User: The target is a PBCV-specific basic adaptor domain-containing protein: MGQRIGKEKIDREEGYLYFVGKDGYVWAAPMKHKTGGRKKKVGNEKIMKERGYMYYLDKGGYVAKAKMKNA

The starting nanobody is: EVQLVESGGGLVQAGGSLRLSCAASGFTLILYTVDWYRQAPGKQRVVVASIAGFGQSLYSNSVKGRFTISRDNAKNTVYLQMNSLKPEDTAVYYCAADDVYDDSYDPEEYWGQGTQVTVSS

Here is the predicted structure of the unmutated complex.
Amino acid sequence: MGQRIGKEKIDREEGYLYFVGKDGYVWAAPMKHKTGGRKKKVGNEKIMKERGYMYYLDKGGYVAKAKMKNA
Amino acid sequence: EVQLVESGGGLVQAGGSLRLSCAASGFTLILYTVDWYRQAPGKQRVVVASIAGFGQSLYSNSVKGRFTISRDNAKNTVYLQMNSLKPEDTAVYYCAADDVYDDSYDPEEYWGQGTQVTVSS
Repeated sequence: MGQRIGKEKIDREEGYLYFVGKDGYVWAAPMKHKTGGRKKKVGNEKIMKERGYMYYLDKGGYVAKAKMKNA
Repeated sequence: EVQLVESGGGLVQAGGSLRLSCAASGFTLILYTVDWYRQAPGKQRVVVASIAGFGQSLYSNSVKGRFTISRDNAKNTVYLQMNSLKPEDTAVYYCAADDVYDDSYDPEEYWGQGTQVTVSS
């Protein structure tokens, strides 16, 4: 799917979705609800995002990037 | 001119199945988390399933094991497969999308108009 670029392994917790935030760190967010848990920063590795790429946490727990086709 | 459009709702007997679709135009859905909500008559809208851009999904306890959320990035569409339907699943179902780059408690950025699901006993 993409190219693994992260060196930090993030272990997923049940009940959270994981994403690479605007700040370049991995965050975890619970499901939305009317009164809710907050997103939390879970990564210590800062990813320098490049235009034209999307960034995500792969199945192994490392940040990967994929080129956006119509960016 | 960003738009989410739900489809696939209808009337089904208890124990039956339906597949809802949430098609996006004007933006690339893989860059967003997508949430399915439902609102039963007289009740508050609640989230039942969520999916991240790359495959991770979450479910409420009320639908876990019966509903499956999935996405087809080539079609810019998210699906909710609803199996073993019960009368209590009767509701208007909405899809919504959120840009996860913002701080906690972010409201959904885009909402669909909703599709009615009615489960008869």

Where do they meet?

Reply: The nanobody covers target strands bearing the hydrophobic L17, F19, M54 and Y56, and loops bearing the basic K22, K32, R38 and K39. CDR2 lies mainly on the hydrophobic surface, while the acidic CDR3 reaches the basic loops. Numbering is sequential along each chain, not by an antibody scheme. All structures and changes in binding here are computed, not measured.

User: What do A52→I in CDR2 and Y105→D in CDR3 do?

Reply: This variant is expected to be a stronger binder and becomes the running best. A52 touches only the target's L17, whereas isoleucine reaches F19 too. Y105 lies against the target's G36 and R38, hydrogen-bonding to the G36 backbone, and aspartate trades these contacts for a salt bridge with R38. Both replacements suit their surroundings, so either could account for the gain.

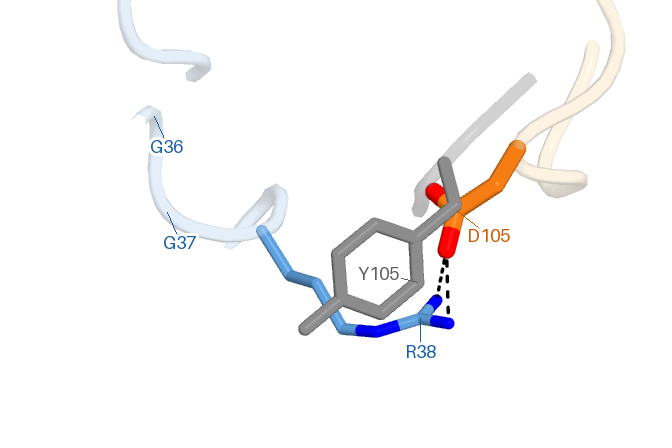
Y105→D near the target's G36 and R38, with the old side chain gray, the new one orange and target residues blue. Each close-up shows one of several predicted models, with close polar atoms joined by dashes; the text goes by what most predictions agree on, which may be fewer bonds.

User: What about I52→L?

Reply: It is predicted to be very harmful. Isoleucine rests on the target's L17 and F19, but with leucine the nanobody cannot be placed reliably. The two side chains are the same size, which suggests that the position of the branch matters.

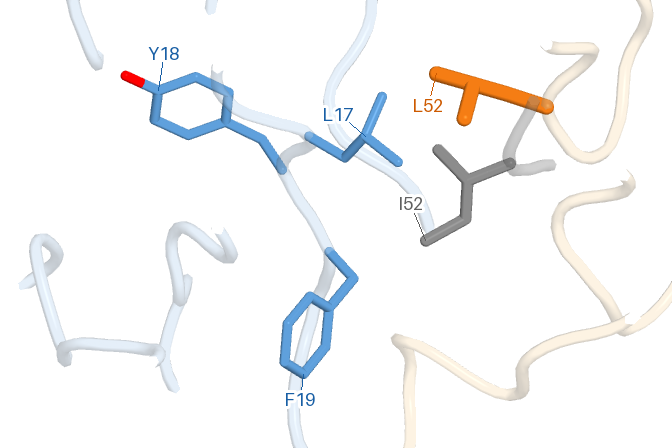
I52→L beside the target's L17, Y18 and F19.

User: And I52→Y with F54→I, both in CDR2?

Reply: The pair is expected to give a weaker binder. Tyrosine keeps the target's L17 and F19 and adds Y18. However, the binder's F54 spans the target's M54, Y56 and A66, and isoleucine reaches only Y56. Losing the ring's broad coverage may be the cost, though the replacements cannot be separated.

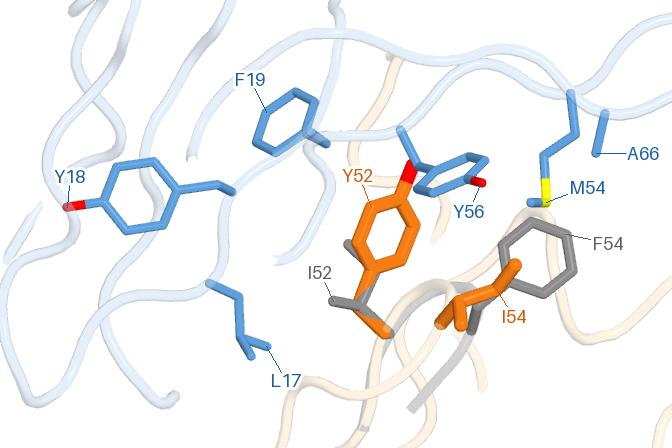
I52→Y and F54→I with the target's L17, F19, M54, Y56 and A66.

User: How does I52→F fare alongside G53→Y?

Reply: A much weaker binder is expected. In the running best, I52 sits on the target's L17 and F19 while G53 grazes its M54. The variant has no dependable bound structure. Two adjacent new rings might crowd CDR2, but no contacts are available to confirm that.

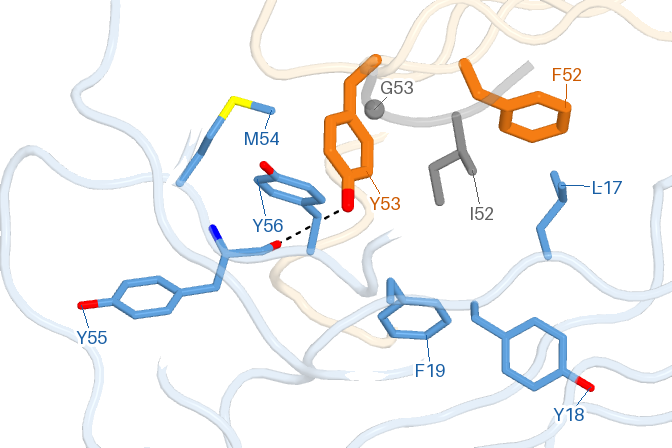
I52→F and G53→Y near the target's L17, F19, M54 and Y56.

User: What happens with D103→P in CDR3?

Reply: This replacement is predicted to be helpful and joins the running best. Aspartate only brushes the target's K39, while proline settles against its W27. Elsewhere, the binder's D99 gains a salt bridge to the target's K22, and its K64 loses one to E14. Proline restricts the backbone, so it may hold CDR3 in a useful shape as well as supplying nonpolar surface.

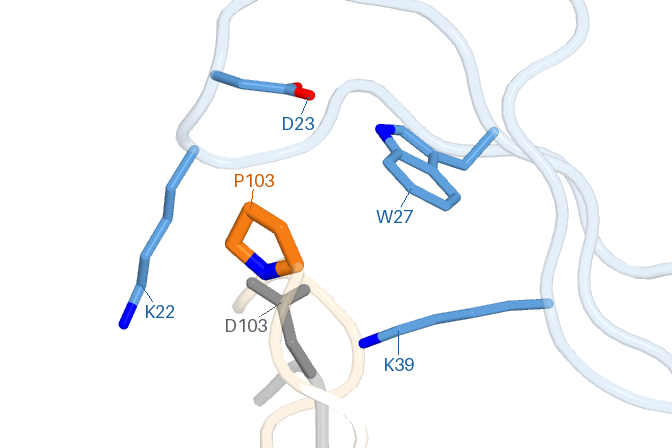
D103→P among the target's K22, D23, W27 and K39.

User: What about L58→A in CDR2 with D102→G in CDR3?

Reply: Together they are predicted to be very harmful, with no trustworthy placement on the target. L58 covers the target's G15, Y16, L17 and M31, a patch alanine is probably too short to fill. D102 hydrogen-bonds through its backbone to the target's K39. Glycine could keep that bond but may loosen the loop.

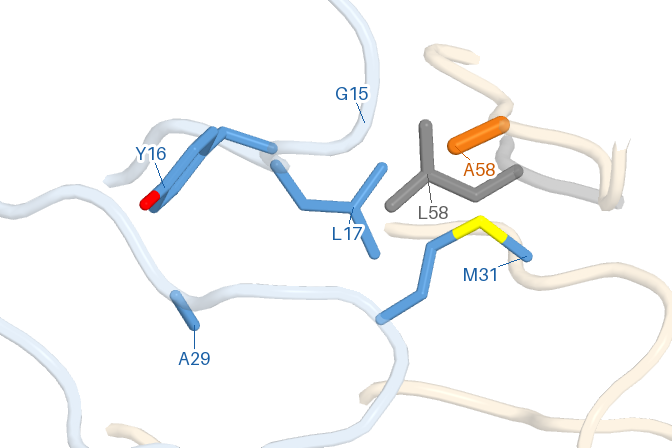
L58→A against the target's G15, Y16, L17 and M31.

User: Does S104→T in CDR3 change anything?

Reply: It is predicted to be harmless but no improvement, so serine stays. The backbone hydrogen bond from S104 to the target's K39 disappears, and threonine finds no lasting partner. Meanwhile, the binder's D106 backbone and E108 pick up contacts with the target's K32, which may compensate.

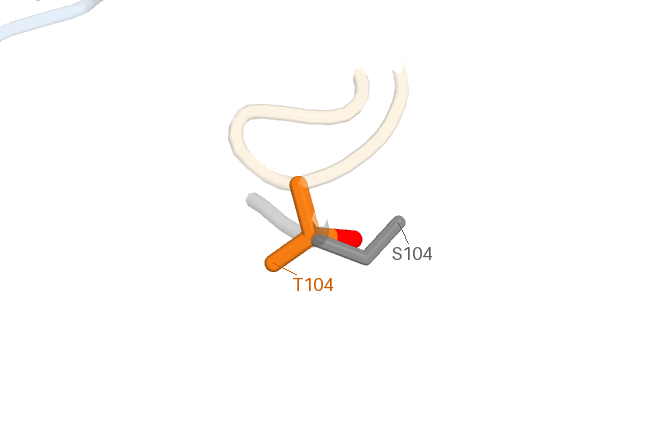
S104→T, with no target residue near enough to be drawn.

User: What follows from L58→D and Y59→L in CDR2?

Reply: This variant is expected to be a far weaker binder, and its bound position is uncertain. Y59 has only a glancing contact with the target's M31, whereas L58 covers that residue and G15 through L17. Burying a charge on this largely nonpolar patch would probably be costly, although losing Y59 could also contribute.

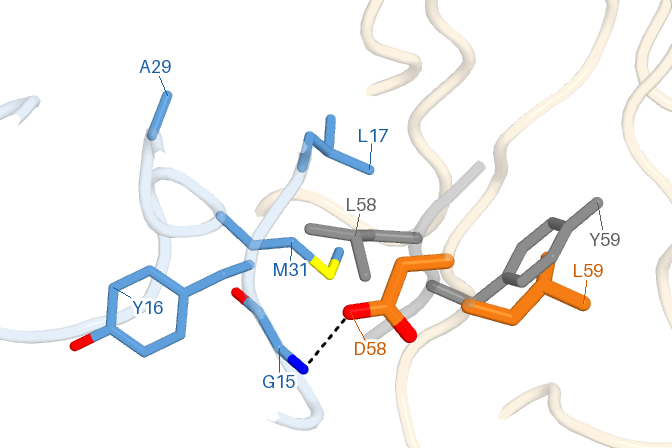
L58→D and Y59→L near the target's Y16, L17 and M31.

User: And I52→F with D105→E?

Reply: The combination is predicted to be very harmful, and no reliable complex emerges. Glutamate keeps the charge that D105 uses to pair with the target's R38. Suspicion therefore falls more on the ring replacing I52 over the target's L17 and F19, though phenylalanine is not assessed alone.

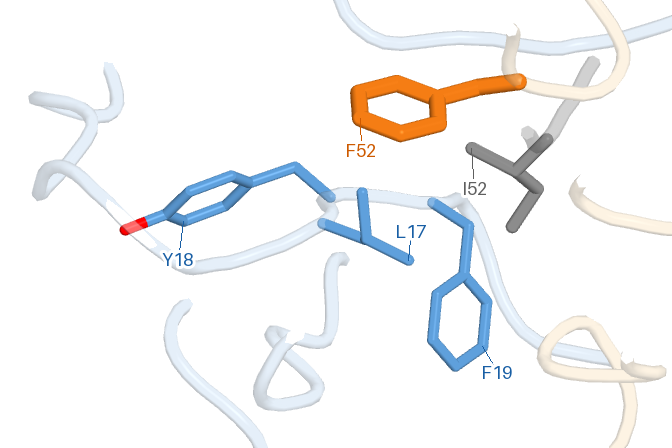
I52→F beside the target's L17, Y18 and F19.

User: What does V100→W do in CDR3?

Reply: It is expected to make a weaker binder. Valine touches the target's F19 and makes a backbone hydrogen bond to K39. Tryptophan gives up both and lies against the target's A29, K32 and K39, while the binder's D102 meets K22. The large ring apparently sits differently, and the new contacts do not repay the loss.

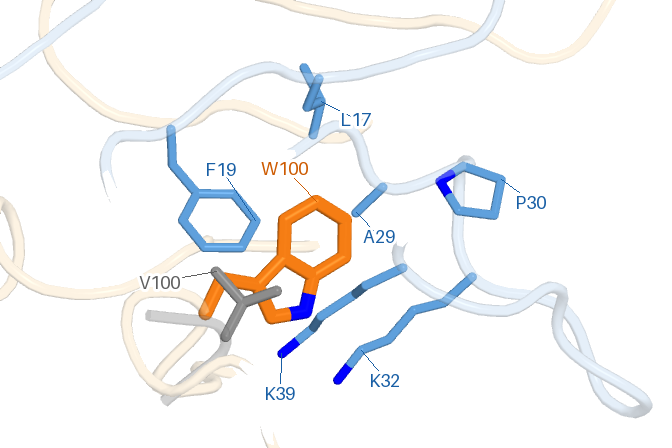
V100→W among the target's F19, A29, K32 and K39.

User: How about S50→A in CDR2?

Reply: That replacement is predicted to be harmful. Serine and alanine both just skim the target's L17 and M31, so the contacts do not explain the result.

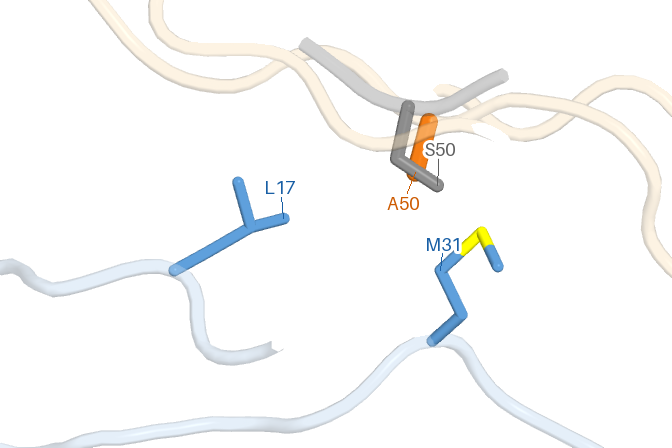
S50→A near the target's L17 and M31.

User: What of L31→V in CDR1 together with F54→N?

Reply: A far weaker binder is expected, with no well-defined complex. L31 only grazes the target's M68 in the running best, but F54 covers the target's M54, Y56 and A66. Small, polar asparagine seems a poor match for that hydrophobic surface, making it the likelier cause.

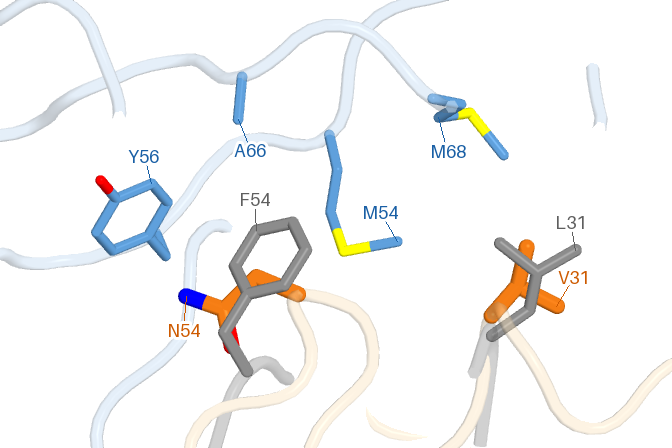
F54→N and L31→V with the target's M54, Y56, A66 and M68.

User: And I30→F in CDR1 with D98→G in CDR3?

Reply: These are predicted to be very harmful together. Phenylalanine touches the target's M54 as isoleucine does, but glycine removes the salt bridge from D98 to the target's K32. The binder's I52 and V100 both lose the target's F19, and V100 loses its backbone bond to K39, although D102 gains a salt bridge there. Such widespread changes suggest that D98 may help position CDR3.

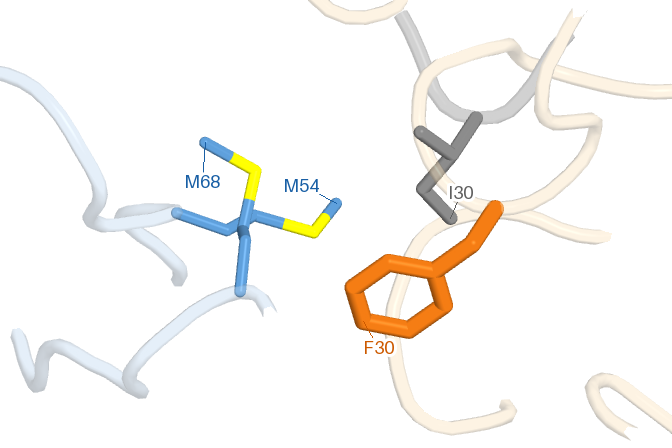
I30→F near the target's M54 and M68.

User: How do I52→W and V100→L fare?

Reply: The variant is expected to be a much weaker binder and has no credible bound arrangement. I52 and V100 both rest on the target's F19, so changing both may disrupt the fit around that ring. The share of each replacement is unknown.

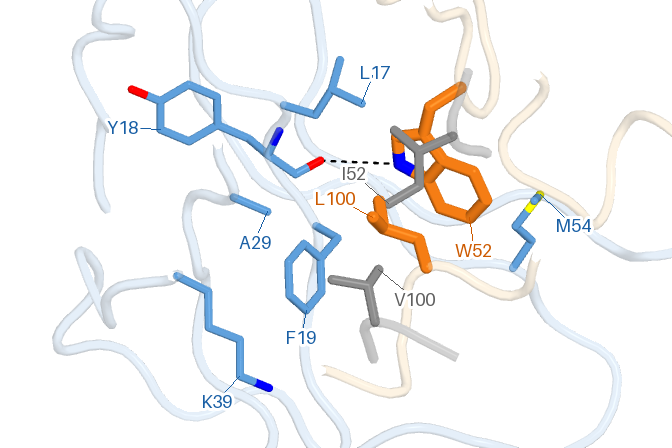
I52→W and V100→L around the target's L17, F19, A29 and K39.

User: What about F54→V with S104→M?

Reply: This pair is predicted to be harmful. Valine retains the target's Y56 but loses its M54 and A66, just as isoleucine does. Methionine loses the S104 backbone bond to the target's K39. Since that loss is tolerated with threonine, the missing ring is the more plausible explanation.

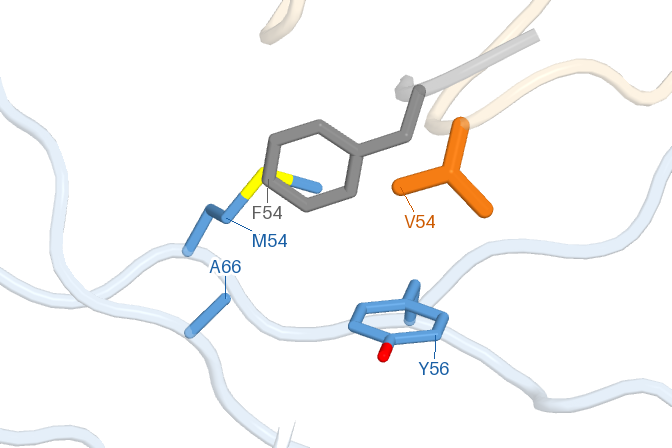
F54→V beside the target's M54, Y56 and A66.

User: What do T33→R in CDR1 and V100→I do?

Reply: This variant is expected to be a much stronger binder and becomes the running best. Isoleucine keeps valine's contact with the target's F19 and its backbone bond to K39, and adds A29. T33 hardly reaches the target's L17, while arginine lies along K32. That brings two positive charges close, perhaps offset by the binder's acidic residues nearby. Added packing may explain the gain, but neither replacement can be credited alone.

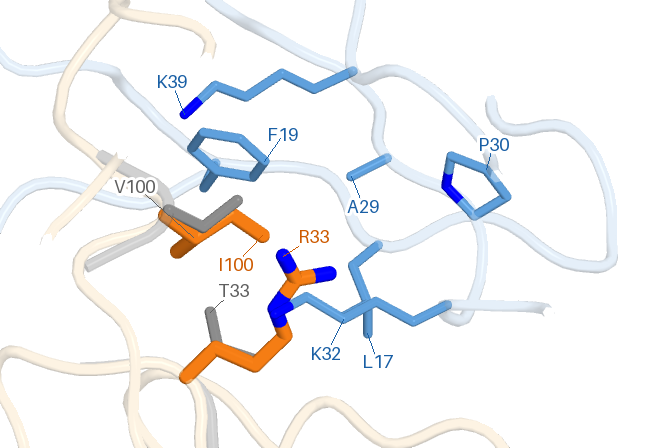
V100→I and T33→R with the target's L17, F19, A29, K32 and K39.

User: And S57→V in CDR2 with P103→W?

Reply: They are predicted to be very harmful. Either residue at binder position 57 merely brushes the target's L17. P103, which rests on the target's D23 in the running best, gives way to a tryptophan against F19, A29 and K39. The binder's L31 gains the target's M54, but Q56 loses its packing on L17, and D99 and Y101 lose their salt bridge and backbone bond to K22. Tryptophan may be drawing CDR3 away from that lysine.

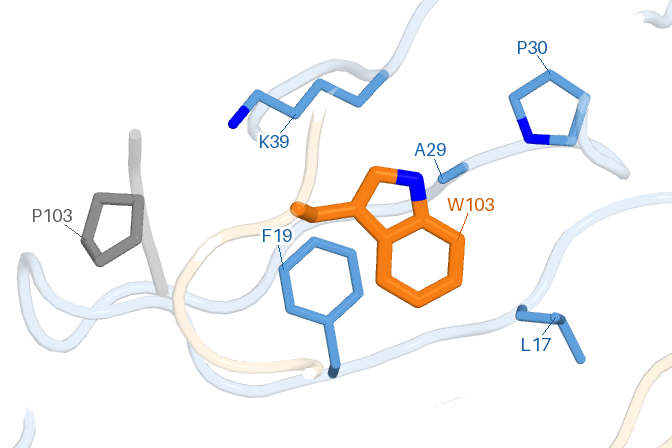
P103→W near the target's F19, A29 and K39, with the old binder laid onto the new pose.

User: Which design comes out best overall?

Reply: The one carrying T33→R, A52→I, V100→I, D103→P and Y105→D. It is expected to be a much stronger binder than the start, and its interface is modelled with confidence.

Its sequence is: EVQLVESGGGLVQAGGSLRLSCAASGFTLILYRVDWYRQAPGKQRVVVASIIGFGQSLYSNSVKGRFTISRDNAKNTVYLQMNSLKPEDTAVYYCAADDIYDPSDDPEEYWGQGTQVTVSS

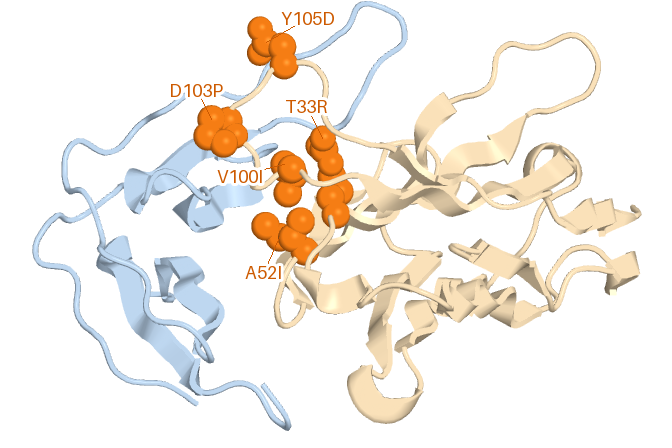
The whole final complex, with the target pale blue, the binder pale orange and side chains that differ from the start as orange spheres.

User: What does this target want from a binder?

Reply: The predictions favor closely fitted hydrophobic side chains at the center. Binder positions 52 and 100 suit isoleucine, together covering the target's L17, F19 and A29. Position 54 suits phenylalanine across the target's M54, Y56 and A66, and position 58 suits leucine against its G15 through L17 and M31.

Around that center, they favor an acidic CDR3, with D98 and D99 pairing with the target's K32 and K22, backbone hydrogen bonds to its K39, and proline at binder position 103. The binder's R33 and D105 are also in the best design, though each is supported only as part of a pair.

They argue against leucine at binder position 52, tryptophan at 100 and alanine at 50, each predicted to be harmful alone. On the less direct evidence of paired replacements, they also disfavor aromatics at 52, smaller or polar residues at 54 and 58, glycine at 98 and tryptophan at 103. Extra bulk appears useful only when it preserves the packing already in place.